# Mutating a minibinder against a Phenylobacterium response regulator

Target, a response regulator from Phenylobacterium: MSKALSLKDLNLRVLAVDDEPANLRVFEQIFEAFGAKVTAVGGGREALALLEFDPFDVLLVDIHMPGVTGLELMRLLRTSSFPSCEAPAIAVTADVYSYRRSDYLRLGFDDFLSKPVPVVGLVETVRRLAASSRRERTSSPSPHWAAQELGAV

Starting binder: PFNMEEFAEKSPKGPAMLNLAMAVANSLLDLSPDEFRKKAAERLMDAKNNDPEHSGLTEEEMEEVFDAMVALRKRLKQ

Predicted structure:
């Protein structure tokens, strides 16, 4: 049981995007406790700036944010060649009525969690999605690195 | 110091207890310490009486959840 909750040996880099600072602090405390590195940012624009150049293993994305929304963020990411364009993403939302699970899947999310986020449920979901993504990455090279190799100085 | 992983793992109810503690601590974060303790105790008792997920909590488990709420409040405010 206890080993199933730990993220310490996975060396995960998590990007958490939420415009409410209290939520970001909750994510920081959870991932510190369970052993993942989290980068917490307050909006979709800031998230895109990071995603353009930095790889992440799992994304946590709040749906309703001012400016670049979580839905716009995912649309842009999934149609990009950014390092994390295929990274698993969890939609996080207080609004459980506007969208169904199938809607989140169509928008490029791999799972969804409602606020208030269940602590252990979040950790388990991150662990599960990270395991699947690692298998896919090792068996299928990213077009991103192939294109960058041609242009490297 | 309070350890979330150890708290969650010490019993089969630990994950549910931690979820309750975190949700209440975060929702009441802006209250003064005295108001927080009063309101947190009310929320905890309400969960035991009215939420099937928490109706089986013993008095000792209720005390553990309450202590976790206080500890998590401190972490969240730093």
């Amino acid at each position: 049981m206890s080993k199933a909750l730990s993220l310490k040996d996975l060396n995960l880099r998590v990007l958490a995007v939420d415009d409410e600072p209290a939520n970001l602090r909750v994510f920081e405390q959870i991932f510190e406790a369970f052993g993942a590195k989290v980068t917490a940012v307050g909006g979709g624009r800031e998230a895109l700036a990071l995603l353009e150049f930095d790889p992440f293993d799992v994304l946590l994305v709040d749906i309703h944010m001012p400016g670049v929304t979580g839905l716009e963020l995912m649309r842009l990411l999934r149609t990009s060649s950014f390092p994390s364009c295929e990274a698993p993403a969890i939609a996080v939302t207080a609004d459980v009525y506007s969208y169904r699970r199938s809607d989140y899947l169509r928008l490029g999310f791999d799972d969804f969690l409602s606020k208030p986020v269940p602590v252990v449920g979040l950790v388990e979901t991150v662990r599960r999605l990270a395991a699947s993504s690692r298998r896919e990455r090792t068996s299928s090279p990213s077009p991103h690195w192939a294109a960058q190799e041609l242009g490297a100085v | 110091p309070f350890n979330m992983e150890e708290f969650a793992e010490k019993s089969p109810k630990g994950p549910a207890m931690l979820n309750l503690a975190m949700a209440v601590a975060n929702s009441l974060l802006d209250l003064s310490p005295d108001e927080f303790r009063k309101k947190a105790a009310e929320r905890l008792m309400d969960a035991k009486n009215n939420d099937p997920e928490h109706s089986g909590l013993t008095e000792e488990e209720m005390e553990e959840v309450f202590d976790a709420m206080v500890a998590l409040r401190k972490r969240l405010k730093q």

Every structure and binding effect described here was computed, not measured.

## 1. E to F at position 9

Changing E to F at position 9 caused a large loss in predicted affinity. The glutamate, in the binder's first helix, had rested against target S2 and L5, but with phenylalanine the binder could not be placed reliably. The ring may have been too bulky beside the target's N-terminal loop.

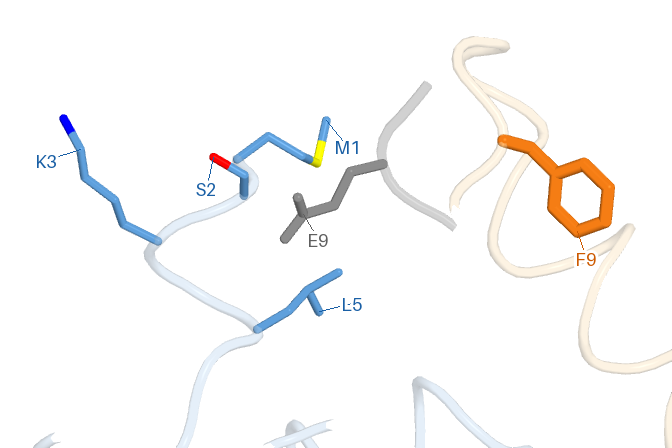
E to F at position 9, overlaid on the earlier pose, with the old side chain gray, the new one orange and target M1, S2, K3 and L5 blue. Throughout, dashed lines are the polar contacts of just the one model drawn; a bond that most other predictions lack is treated as absent in the text.

## 2. N to I at position 19

This design carried N to I at position 19, which sharply diminished modelled binding. The asparagine in helix 2 had touched target P118 and hydrogen-bonded to the backbone of target V119. No dependable complex emerged, plausibly because an isoleucine side chain cannot make that bond.

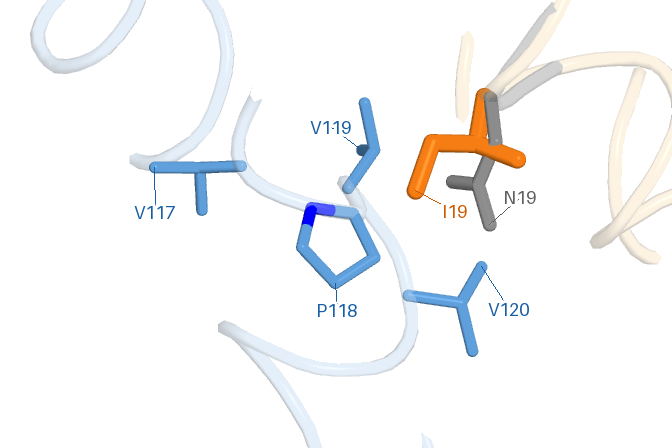
N to I at position 19, overlaid on the earlier pose beside target V117, P118, V119 and V120.

## 3. N to L at position 19

The binder with N to L at position 19 was predicted to be far weaker than the baseline. Its placement was again uncertain. Leucine is closer to asparagine in shape, which pointed to the missing polar group as the likely problem.

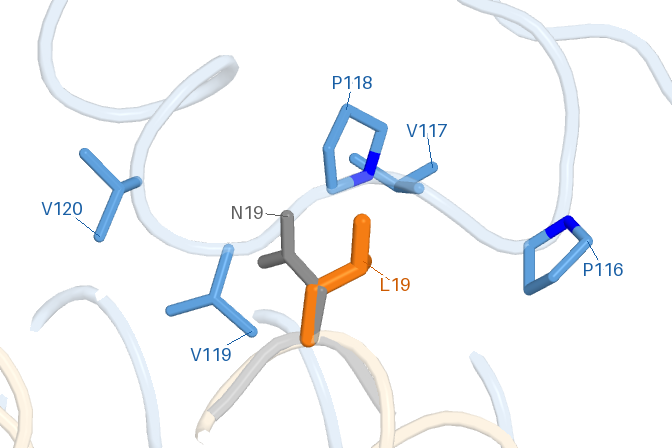
N to L at position 19, overlaid on the earlier pose beside target P116 through V120.

## 4. M to Q at position 4

With M to Q at position 4, the computed grip on the target loosened greatly. The methionine in helix 1 had lain against target Q29, I30, A33 and F34. Glutamine kept A33 and F34 and hydrogen-bonded to the Q29 backbone, but lost I30. The backbone of binder Q78 also gained a bond to target R25. The new bonds apparently could not make up for putting an amide on a largely hydrophobic patch.

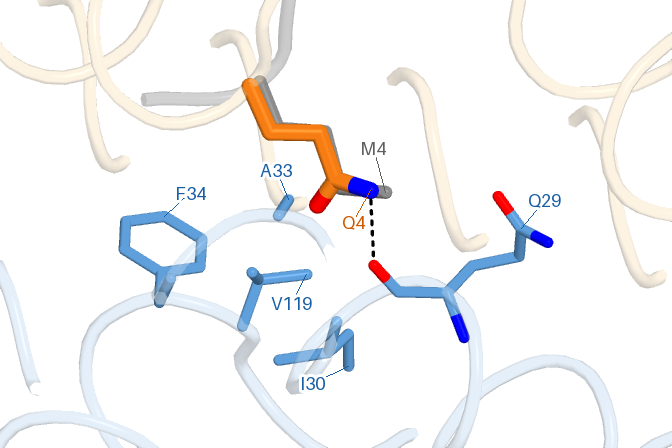
M to Q at position 4, with target Q29, I30, A33, F34 and V119.

## 5. L to F at position 18

In the model, L to F at position 18 severely impaired recognition of the target. The leucine in helix 2 had met target V119, whereas the mutant had no trustworthy binding geometry. A rigid aromatic ring may not fit in that space.

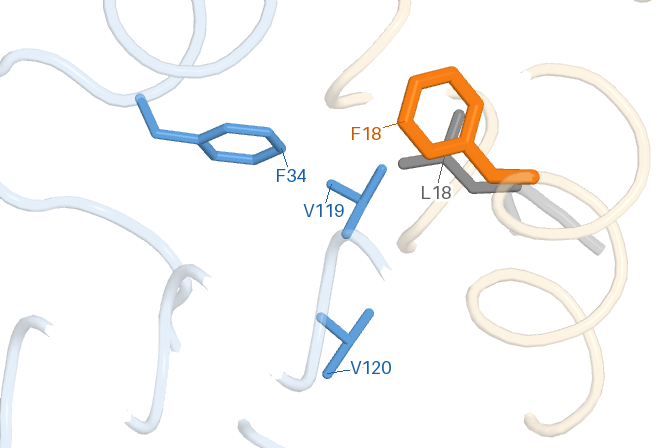
L to F at position 18, with target F34, V119 and V120.

## 6. L to A at position 18

With L to A at position 18, predicted binding was much weaker than for the baseline. This complex was uncertain too, and alanine was probably too short to reach target V119. Since a larger and a smaller side chain both fared badly, the site seemed to favor leucine's size.

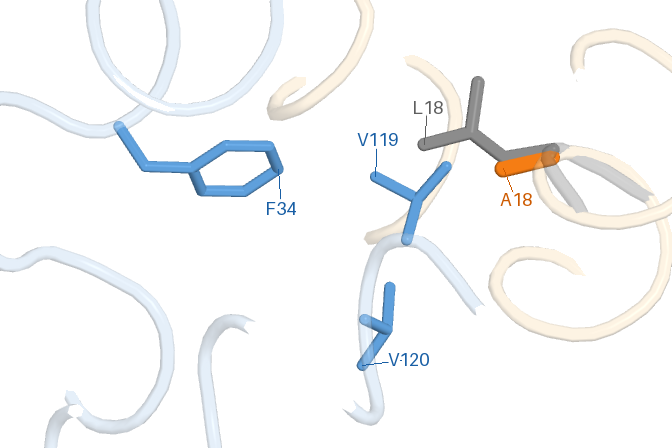
L to A at position 18, overlaid on the earlier pose beside target F34, V119 and V120.

## 7. R to W at position 75

Mutating R to W at position 75 brought a steep drop in computed affinity. The arginine in helix 4 had leaned on target Q29. Tryptophan replaced a flexible, charged side chain with a broad ring, but without a reliable structure the cause of the loss stayed open.

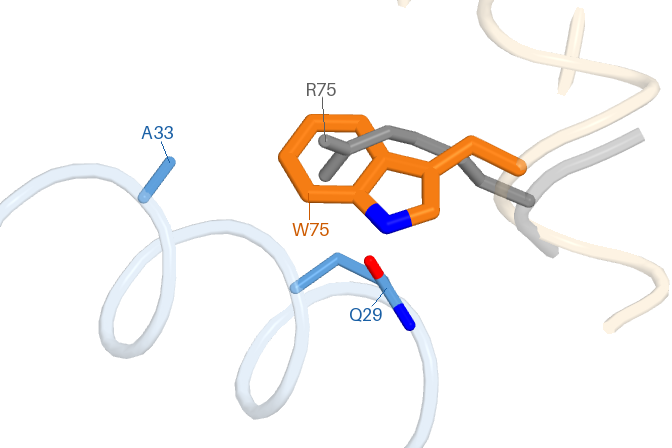
R to W at position 75, with target Q29 and A33.

## 8. E to A at position 9

Next came E to A at position 9, which left modelled binding essentially unaffected and was not kept. Alanine lost the contact with target S2 and only grazed target L5. The glutamate's contacts therefore seemed to contribute little, and phenylalanine had more likely suffered from its bulk than from losing the charge.

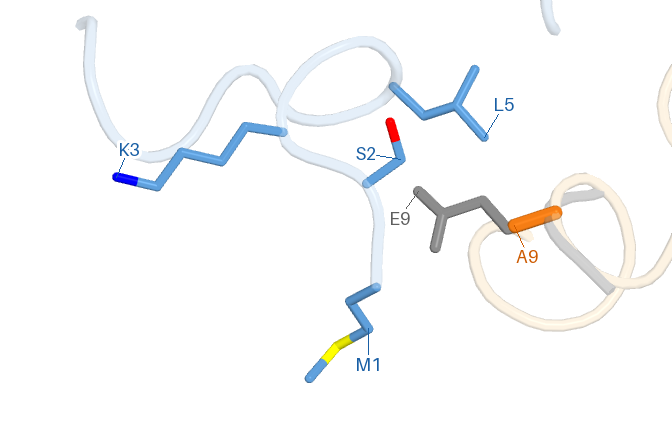
E to A at position 9, with target M1, S2, K3 and L5.

## 9. R to T at position 75

The design with R to T at position 75 was a weaker predicted binder than the baseline. Threonine still touched target Q29, so the contacts did not explain the loss. Arginine's flexible reach or its charge may matter, as both threonine and tryptophan lack them.

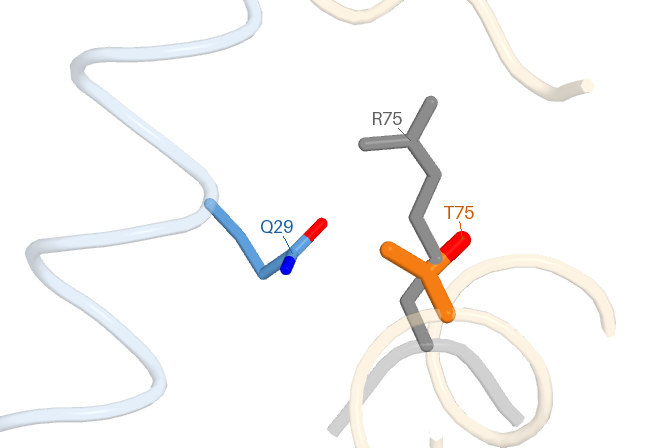
R to T at position 75, with target Q29.

## 10. M to I at position 22

After M to I at position 22, the modelled hold on the target slackened considerably. The methionine in helix 2 had spanned target V26 and V119, and the mutant could not be docked with confidence. Isoleucine is also hydrophobic, but its shorter, branched chain perhaps could not bridge those valines.

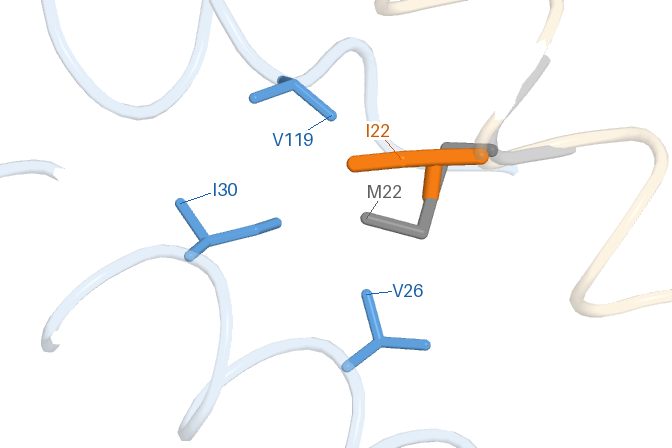
M to I at position 22, with target V26, I30 and V119.

## 11. N to H at position 26

According to the model, N to H at position 26 enhanced recognition of the target, and this design became the baseline. The asparagine in helix 2 had touched only target V26. Histidine kept that contact, reached target A22 and N23, and hydrogen-bonded to N23. Its polar ring likely suited a spot where small hydrophobic residues adjoin an amide. Elsewhere, binder E9 lost contact with target S2.

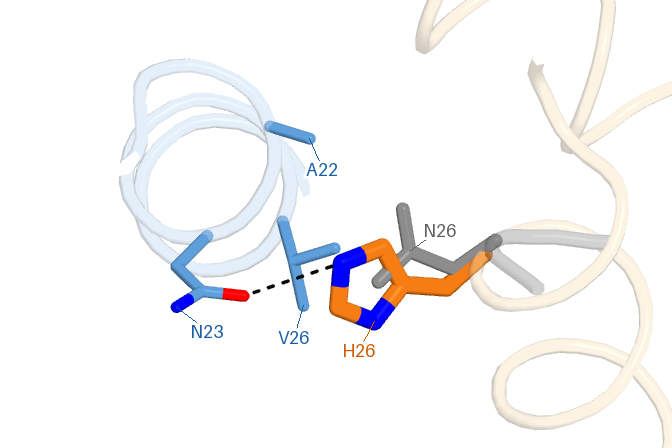
N to H at position 26, with target A22, N23 and V26.

## 12. L to F at position 76

With L to F at position 76, binding was expected to be far weaker than for the new baseline. The leucine in helix 4 had nestled against target R25, V26 and Q29. Phenylalanine kept V26 and Q29 but traded the packing against R25 for a hydrogen bond from its own backbone.

Binder R75 lost its backbone bond to target R25, binder H26 lost target A22, and binder M22 shifted from target V26 to I30. The larger ring seemed to have unsettled its neighbors.

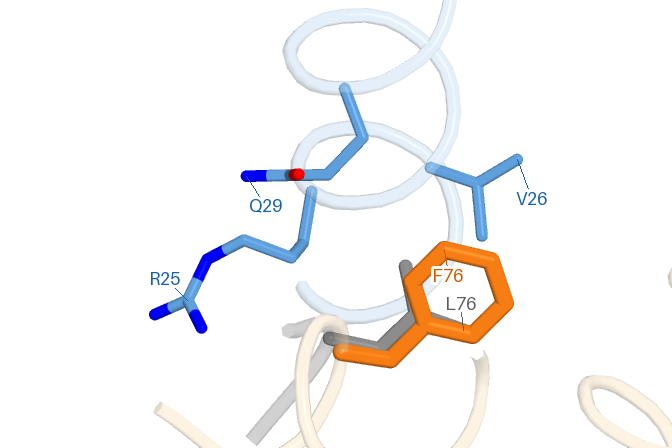
L to F at position 76, with target R25, V26 and Q29.

## 13. A to M at position 8

Changing A to M at position 8 lowered predicted affinity. The alanine in helix 1 had just brushed target L5 and V120, while methionine pressed against target L5 and F34. The fuller contact did not account for the loss, though crowding is one possibility.

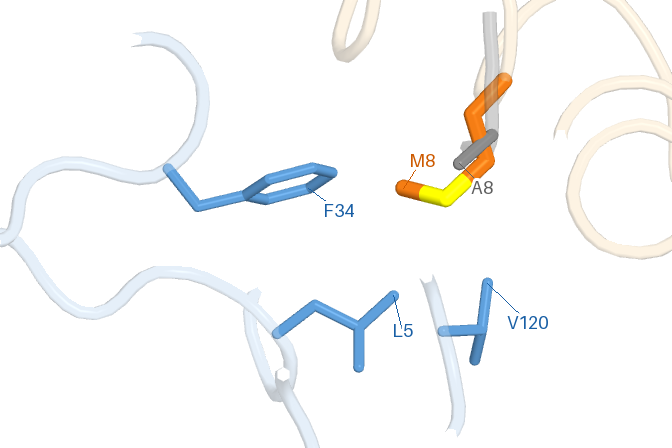
A to M at position 8, with target L5, F34 and V120.

## 14. N to I at position 19

Here N to I at position 19 was tried with binder H26 present, and computed binding again fell sharply. In this baseline, the asparagine touched target P118 and hydrogen-bonded to the backbones of target V119 and V120. Isoleucine gave no credible complex, suggesting that the histidine could not stand in for this polar anchor.

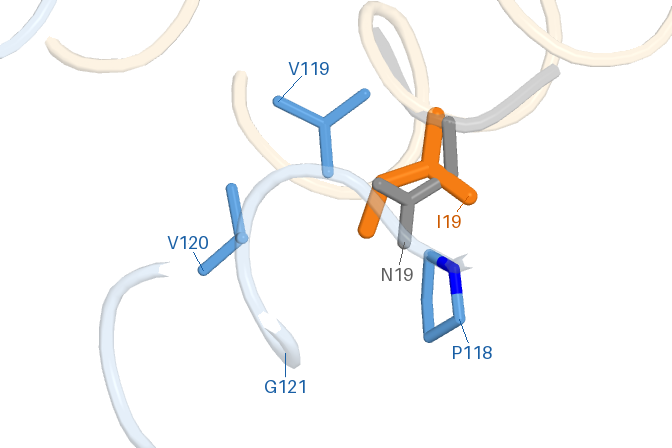
N to I at position 19, overlaid on the earlier pose beside target P118, V119, V120 and G121.

## 15. P to I at position 15

The binder with P to I at position 15 was modelled as much weaker than the baseline. Both residues contacted target V120, so the contacts offered no explanation. Proline's constrained backbone may help shape this part of helix 2.

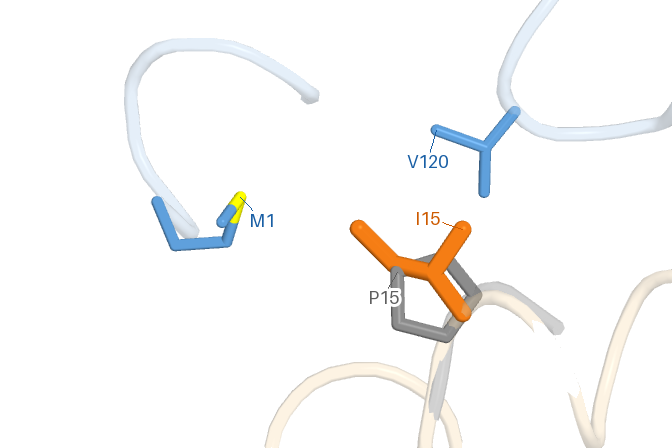
P to I at position 15, with target M1 and V120.

## 16. L to V at position 76

With L to V at position 76, the predicted grip loosened drastically. Valine retained target V26 and made a backbone hydrogen bond to target R25, but no longer packed against R25 or Q29. As with phenylalanine, binder H26 lost target A22 and binder R75 lost its bond to target R25. Leucine's particular shape appeared to keep this region seated.

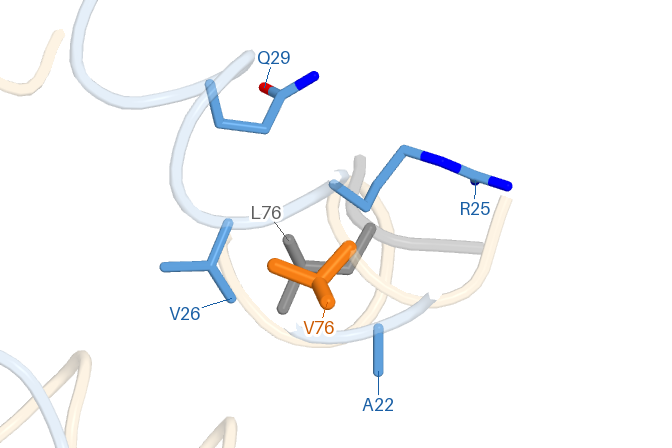
L to V at position 76, with target A22, R25, V26 and Q29.

## 17. N to D at position 19

In the model, N to D at position 19 left recognition about the same, and the baseline kept its asparagine. Aspartate preserved the contact with target P118 and the bond to the V119 backbone, though not the bond to V120. Both residues have a side-chain oxygen that can accept a backbone hydrogen bond, probably the feature missing from isoleucine and leucine.

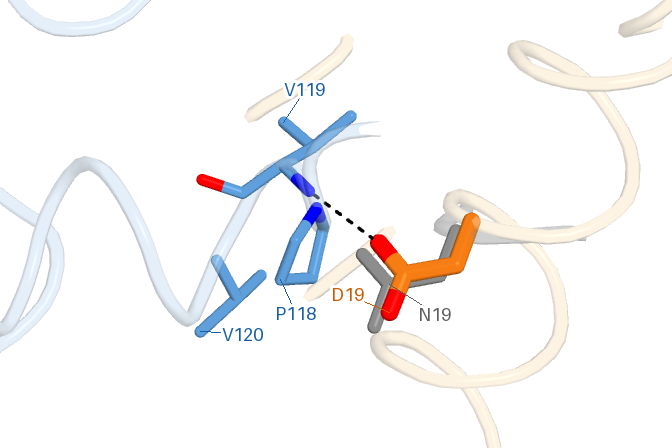
N to D at position 19, with target P118, V119 and V120.

## 18. E to I at position 5

With E to I at position 5, predicted binding was stronger than for the baseline, and the mutation was kept. The glutamate in helix 1 had formed a salt bridge with target K8 and lain against target F34. Isoleucine gave up the bridge and stayed on F34. A hydrophobic partner for that ring was presumably worth more than the ion pair.

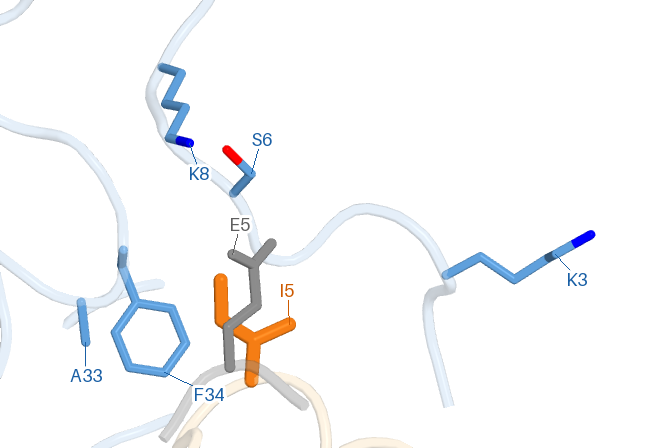
E to I at position 5, with target K3, S6, K8, A33 and F34.

## The binder and its interface

The best design combined N to H at position 26 with E to I at position 5. It was predicted to bind far better than the starting binder, and its interface was modelled with confidence.

Final binder: PFNMIEFAEKSPKGPAMLNLAMAVAHSLLDLSPDEFRKKAAERLMDAKNNDPEHSGLTEEEMEEVFDAMVALRKRLKQ

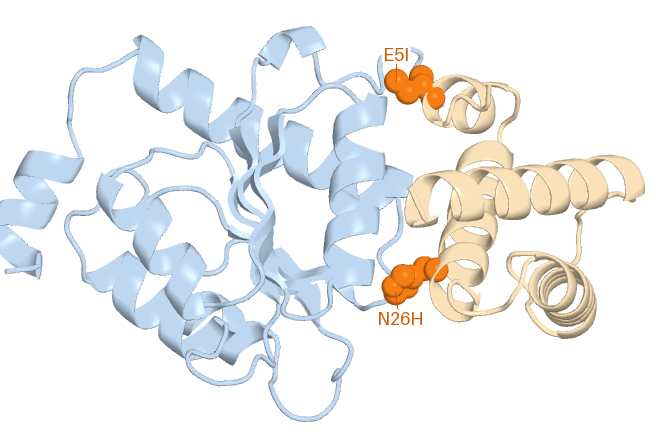
The whole final complex, with the target pale blue, the binder pale orange and the mutated binder side chains I5 and H26 as orange spheres.

The predictions favored hydrophobic side chains at binder positions 4 and 5, with methionine against target I30, A33 and F34 and isoleucine against F34. In helix 2 they favored P15 against target V120, L18 against target V119, and M22 between target V26 and V119. That helix also supplied polar anchors: asparagine or aspartate at position 19 for the target V119 backbone, and histidine at position 26 for target N23. In helix 4, the preferred residues were R75 beside target Q29 and L76 across target R25, V26 and Q29.

The predictions argued against hydrophobic replacements at binder position 19, a polar amide at position 4, added bulk at positions 8 and 9, and giving up P15 or R75. At binder positions 18, 22 and 76, being hydrophobic was not enough, as every change of size or branching tried there was strongly disfavored.